The target is a PIN domain protein from Cytophagaceae.

Target sequence: MNLTDVPARYYFDTSIFGGYYDDEFLFETNLIFEKVLSGKIICLYSEIIEEELKKAPSRVTKLFNTLNDNQKEKIHISEEILMLAHEYITEKVVGETSLYDCIHIAAATVHQADALISWNFKHIVNSNRIIGYNHINSQRGLIQITIKSPREIL

Starting minibinder sequence: MSFALAALLALERARDRVPKKHRDRISSEFLPRLLERKRAGRYAEGTPGYEEEVKELFRETVREALGDDDEDSEEIVEELVEELESFARR

Predicted structure:
Amino acid sequence: MNLTDVPARYYFDTSIFGGYYDDEFLFETNLIFEKVLSGKIICLYSEIIEEELKKAPSRVTKLFNTLNDNQKEKIHISEEILMLAHEYITEKVVGETSLYDCIHIAAATVHQADALISWNFKHIVNSNRIIGYNHINSQRGLIQITIKSPREIL
Amino acid sequence: MSFALAALLALERARDRVPKKHRDRISSEFLPRLLERKRAGRYAEGTPGYEEEVKELFRETVREALGDDDEDSEEIVEELVEELESFARR
Repeated sequence: MNLTDVPARYYFDTSIFGGYYDDEFLFETNLIFEKVLSGKIICLYSEIIEEELKKAPSRVTKLFNTLNDNQKEKIHISEEILMLAHEYITEKVVGETSLYDCIHIAAATVHQADALISWNFKHIVNSNRIIGYNHINSQRGLIQITIKSPREIL
Repeated sequence: MSFALAALLALERARDRVPKKHRDRISSEFLPRLLERKRAGRYAEGTPGYEEEVKELFRETVREALGDDDEDSEEIVEELVEELESFARR
């Protein structure tokens, strides 16, 4: 595999899988999954997705489980990730505390995802919040995480 | 999953039993205390005794946040530890 064939490592929050069953998001979500199935994207995700999927319709869990192990990369939530997520909360990047969202962003940052993709415009794909997350990331010597919706990254 | 993550998830699940004021105080105190012990070289994930040390640190933090003003404080501490253990097995 040469460098131009290396798949992009995109971090998916749970909303991407829900988008497959939402008429508003279906078209772009399907294009993302086509890239996963063709090997152009590896789906990065974290272990907290299992807790989030318990609250989702079962068809969302089934979709997640249809991806093969070579199409997914599981991120273990380390204490480093938890400390970063906590800092996003205590520095008031988010107006209302959202532990899961902050863990997603911290996991994507620490594991150097090429992008975090999400349909969560309220808490994740939000320009003012992205500036805040990346300000903290810079202070810690971490990467600037790219956070986009599927519409923006396709 | 790690006991540190399991502790935070246990606090989130306890929103019906534990007021937000206490849950916020517990989370804001617990993680720095865990980091301090790790930086001191006391323990790391996978070492013997790590899990019991994290659970005891969590108990201490919960007790301090609840104080003597909560008649059910020890019951709440043990319920939170039980939830932590449940998440950790996942």

Everything said here about structures and binding comes from computational prediction, not from measurement.

## Variant 1: E74D

E74D shortens an acidic side chain in binder helix 4 that has no consistent contact with the target. The variant ranks about level with the starting design, which remains the parent sequence. Asp74 also stays clear of the target, probably explaining the lack of effect.

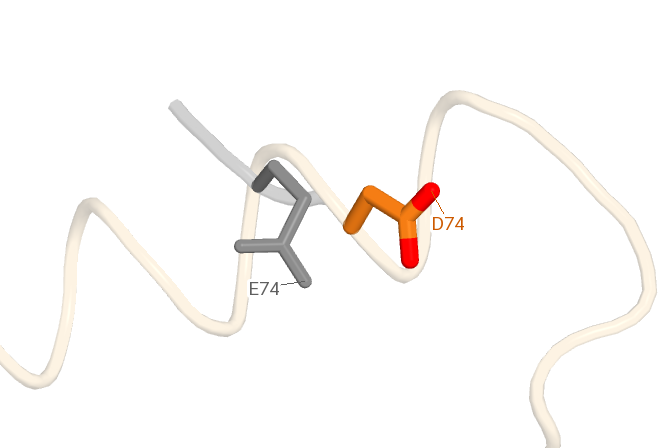
E74D, with the old side chain gray and the new one orange; target residues, blue in the close-ups, are too distant to appear here. Throughout, dashed lines are the polar contacts of just the one model drawn; the text follows the consensus of the predictions, so the two can differ.

## Variant 2: L34I

In binder helix 2, L34I replaces a leucine resting against target Glu79. Predicted binding is essentially unchanged, and the parent sequence stays. Ile34 only grazes Glu79, suggesting that close packing between these two residues matters little.

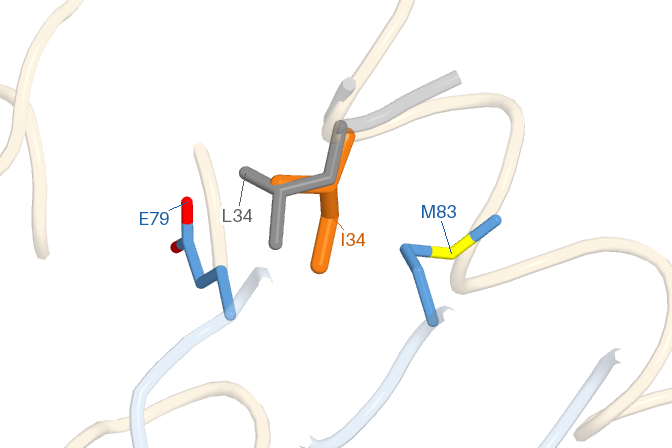
L34I beside target Glu79 and Met83.

## Variant 3: L5A and E29S

L5A trims a helix 1 leucine nestled among target Glu47, Ile48, Ile77 and Leu82, while E29S changes a helix 2 residue with no regular target partner. The pair comes out neither ahead nor behind and is not kept.

Ala5 retains only target Ile77. The binder shifts, moving its Leu9 from target Tyr100 onto Glu47 and Ile48, which may compensate for the smaller side chain.

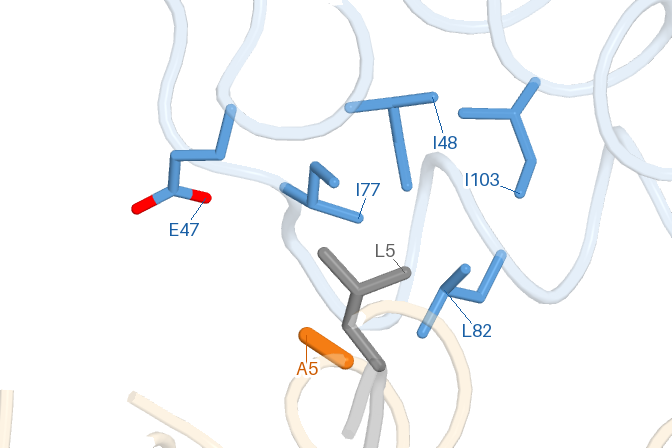
L5A among target Glu47, Ile48, Ile77, Leu82 and Ile103.

## Variant 4: L5F and F87R

L5F enlarges that same leucine, and F87R replaces a helix 4 ring lying against target Glu51. Together they are predicted to weaken binding and are dropped.

Phe5 keeps the leucine's partners, while Arg87 forms a salt bridge with target Glu51 but approaches target Lys54. Crowding around Phe5 or repulsion between the positive charges could be responsible.

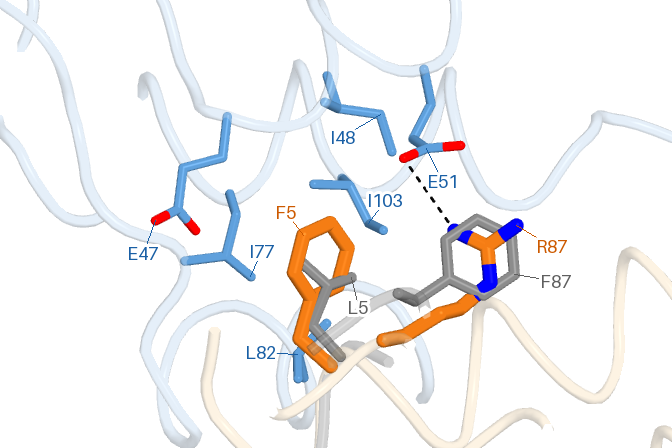
L5F and F87R with target Glu47, Ile48, Glu51, Ile77 and Leu82.

## Variant 5: S28M

S28M lengthens a helix 2 serine that only brushes target His86. This variant is expected to be a much stronger binder and becomes the parent sequence.

Met28 lies against target His86, Ile89, Glu96 and Leu99, with a backbone hydrogen bond to His86. Binder Lys20 and Pro32 also gain contacts with target Thr97 and His86, respectively. The long, flexible, nonpolar side chain probably buries surface that serine cannot reach.

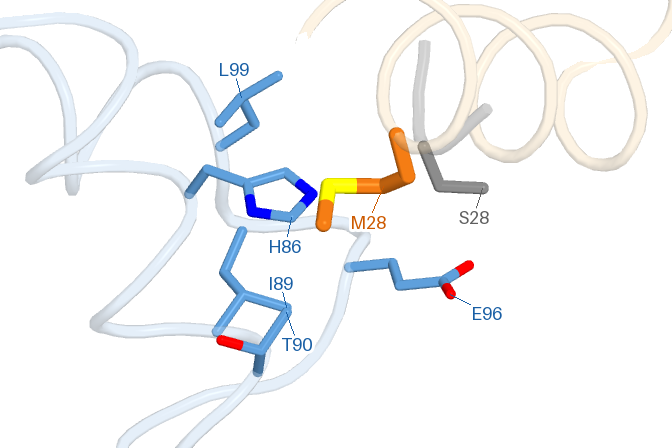
S28M, with the old binder overlaid on the new pose, near target His86, Ile89, Thr90, Glu96 and Leu99.

## Variant 6: M1E

M1E makes the binder's first residue acidic where methionine leans on target Glu47. The variant ranks lower, so Met1 stays. Glu1 sits near the negative charge of Glu47, making repulsion a likely cause, although several helix 1 contacts also rearrange.

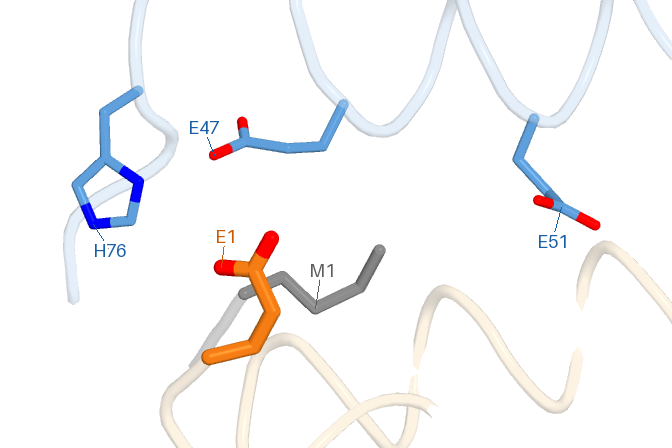
M1E near target Glu47, Glu51 and His76.

## Variant 7: L31M and K38F

In helix 2, L31M replaces a leucine touching target Leu82 and Met83, and K38F replaces a lysine salt-bridged to target Glu79. The pair comes out behind in the prediction and is discarded.

Met31 keeps only Leu82, and Phe38 touches Glu79 without complementing its charge. The lost nonpolar contact, the lost salt bridge or both could account for the decline.

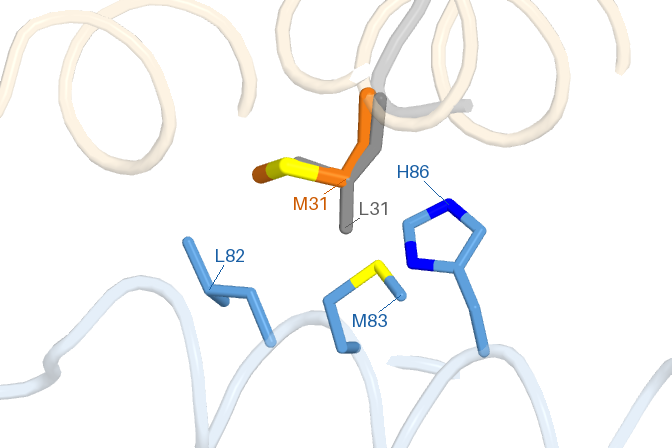
L31M beside target Leu82, Met83 and His86.

## Variant 8: S2N and L34I

S2N changes a loop serine in light contact with target Ile77, and L34I returns to a leucine that now only skims target Glu79. The combination is predicted to strengthen binding, and both substitutions join the parent sequence.

Asn2 hydrogen-bonds to the backbone of target Ile77, Ile34 meets target Met83, and binder Leu31 regains target His86. Either the polar bond or the added packing may help. L34I alone is neutral in the starting sequence, but that different background cannot settle the credit.

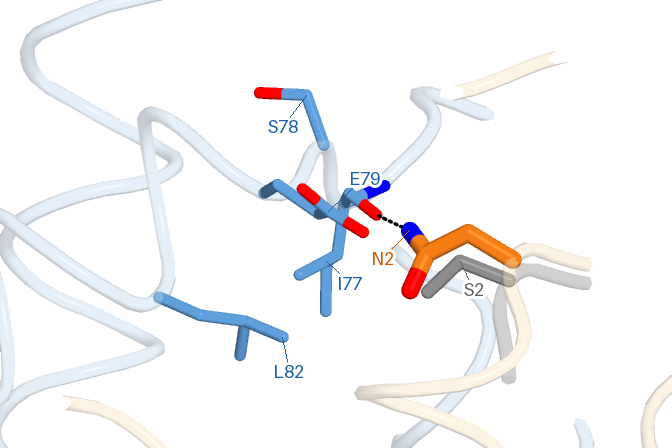
S2N with target Ile77, Ser78, Glu79 and Leu82.

## Variant 9: R25A

R25A removes a helix 2 arginine that scarcely reaches target Glu96. The ranking hardly moves, and the parent sequence is retained. Ala25 makes no lasting target contact, so the arginine apparently contributes little despite the opposite charge nearby.

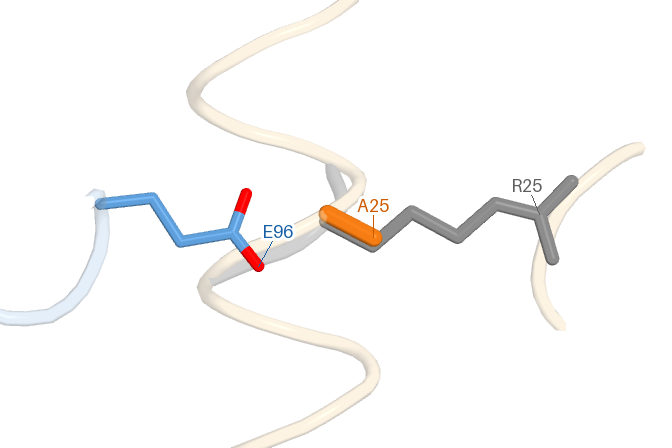
R25A near target Glu96.

## Variant 10: M28S

M28S restores serine where methionine contacts target His86, Ile89 and Glu96. The variant ranks far lower, and Met28 stays.

Ser28 manages only a glancing contact with His86, and binder Asn2 loses its hydrogen bond to target Ile77. This reversal supports the inference that methionine's reach matters.

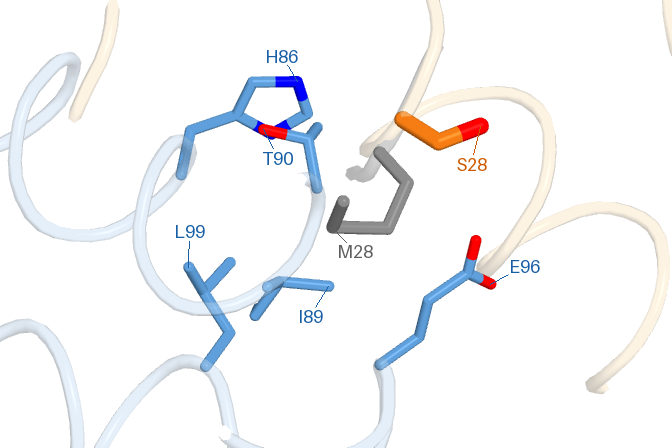
M28S with target His86, Ile89, Thr90, Glu96 and Leu99.

## Variant 11: P32A

P32A replaces a helix 2 proline that sits against target His86. It comes out ahead in the prediction and is carried forward.

Ala32 touches His86 only lightly, while binder Ile34 gains packing against target Glu79 and binder Glu45 bonds to that residue's backbone. The hydrogen bonds from binder Asn2 and Met28 disappear, so contacts alone do not explain the gain. Alanine may let the helix settle better, since proline cannot donate a backbone hydrogen bond.

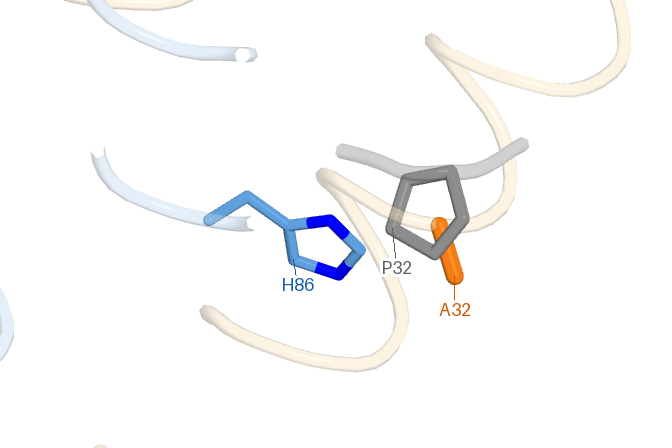
P32A beside target His86.

## Variant 12: E45R and Y50H

E45R reverses the charge of a loop glutamate that touches target Ser78 and Glu79, bonding to the latter's backbone. Y50H replaces a helix 3 tyrosine also hydrogen-bonded to Glu79. Predicted binding stays about the same, and neither is adopted.

Arg45 forms a salt bridge with target Glu79, but His50 loses touch with the target and binder Leu9 leaves target Tyr100. The gains and losses may cancel.

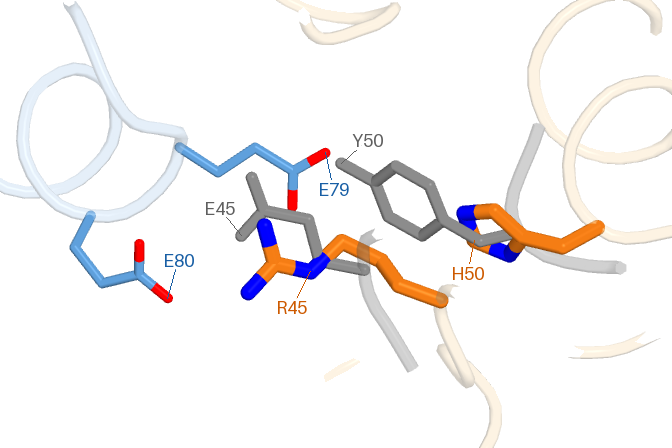
E45R and Y50H, with the old binder overlaid on the new pose, near target Glu79 and Glu80.

## Variant 13: L8E

L8E puts a charge in helix 1, where leucine contacts target Leu99 and makes a backbone hydrogen bond to target Tyr100. The variant is expected to be a much weaker binder and is set aside.

Glu8 hydrogen-bonds to target His86 instead. That bond probably cannot repay the cost of losing nonpolar packing and drawing a carboxylate out of water.

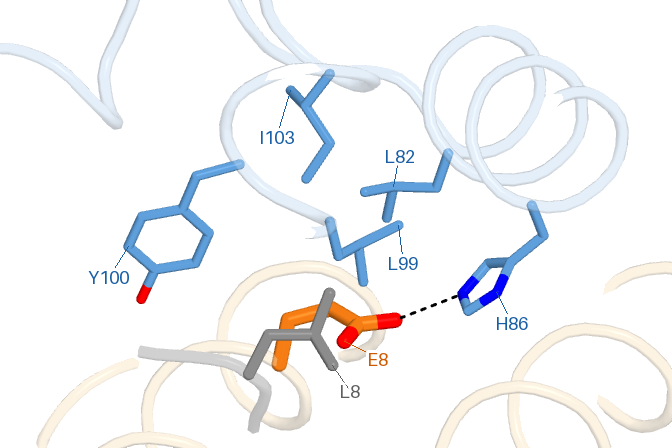
L8E among target Leu82, His86, Leu99, Tyr100 and Ile103.

## Variant 14: F87H

F87H swaps the ring resting on target Glu51 for a smaller, more polar one. It ranks alongside the parent sequence and is not kept. His87 makes only marginal contact with Glu51, suggesting that snug packing here is dispensable.

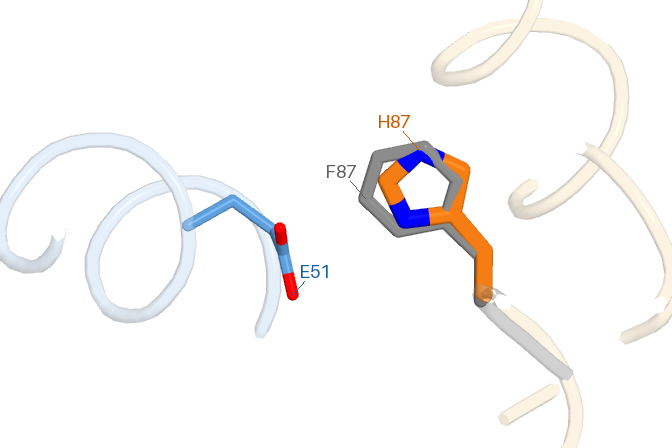
F87H beside target Glu51.

## Variant 15: R15L and E45D

R15L removes a helix 1 positive charge near target Lys55, and E45D shortens the glutamate that reaches target Ser78 and Glu79. The pair is predicted to weaken binding, leaving the parent sequence unchanged.

Neither new residue holds a target contact. Aspartate may be too short to bond to the Glu79 backbone, outweighing any relief from repulsion, but neither substitution is tested alone.

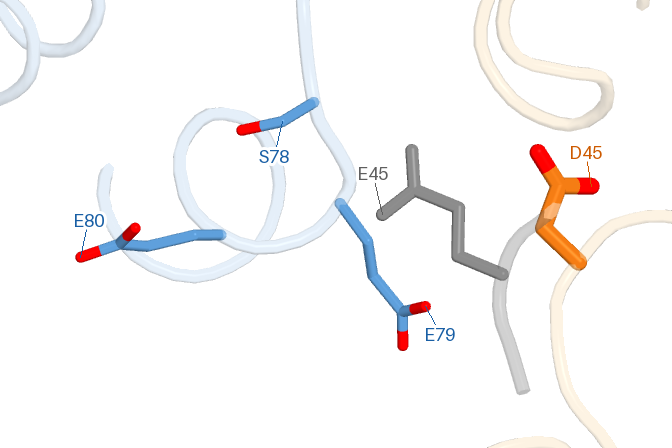
E45D near target Ser78, Glu79 and Glu80.

## Variant 16: L5N and M28L

L5N places a polar amide where leucine meets target Glu47, Ile48, Ile77 and Leu82. M28L replaces the methionine spanning target His86, Ile89 and Glu96. The variant comes out far behind in the prediction and is dropped.

Asn5 hydrogen-bonds to target Glu47 and the Ile77 backbone but loses Ile48 and Leu82. The shorter, branched Leu28 keeps only target Ile89. Reduced packing at either site could explain the fall.

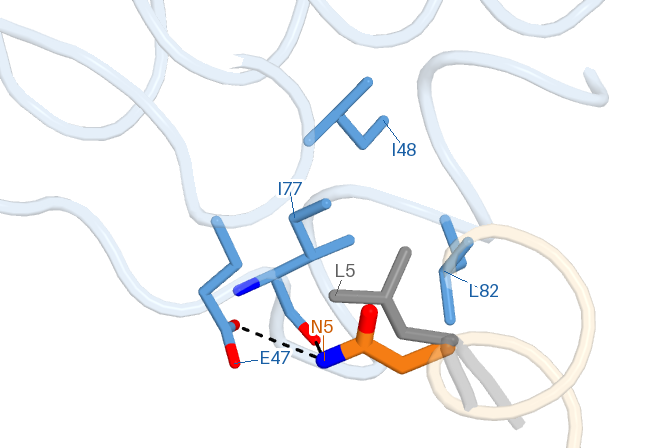
L5N among target Glu47, Ile48, Ile77 and Leu82.

## What the predictions favor

The best design carries S2N, S28M, P32A and L34I. It ranks far higher than the start, and its interface is predicted with confidence.

Final sequence: MNFALAALLALERARDRVPKKHRDRISMEFLARILERKRAGRYAEGTPGYEEEVKELFRETVREALGDDDEDSEEIVEELVEELESFARR

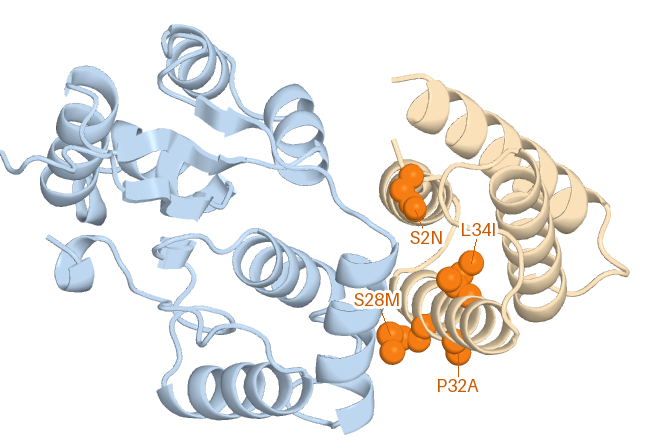
The final complex, with the target pale blue, the binder pale orange and side chains that differ from the start as orange spheres.

Above all, the predictions favor a long, flexible, nonpolar side chain at binder position 28, where methionine spans target His86, Ile89 and Glu96. They also favor leucine at position 8, against target Leu99. Binder Leu5 covers the patch around target Ile48, Ile77 and Leu82, although alanine is tolerated in one shifted pose. Binder Leu9 meets target Tyr100, and binder Leu31, Ile34 and Leu35 gather around target Met83. Alanine is preferred to proline at position 32.

Around target Glu79, the favored design keeps charged or polar side chains with enough reach: binder Lys38, Glu45 and Tyr50. Their individual worth, like that of binder Asn2, is uncertain because each changes only as part of a pair. Binder positions 25, 74 and 87 tolerate the single substitutions tried.

The predictions disfavor serine at position 28 and glutamate at positions 1 and 8. More generally, they argue against giving up nonpolar packing on this target merely to gain a hydrogen bond.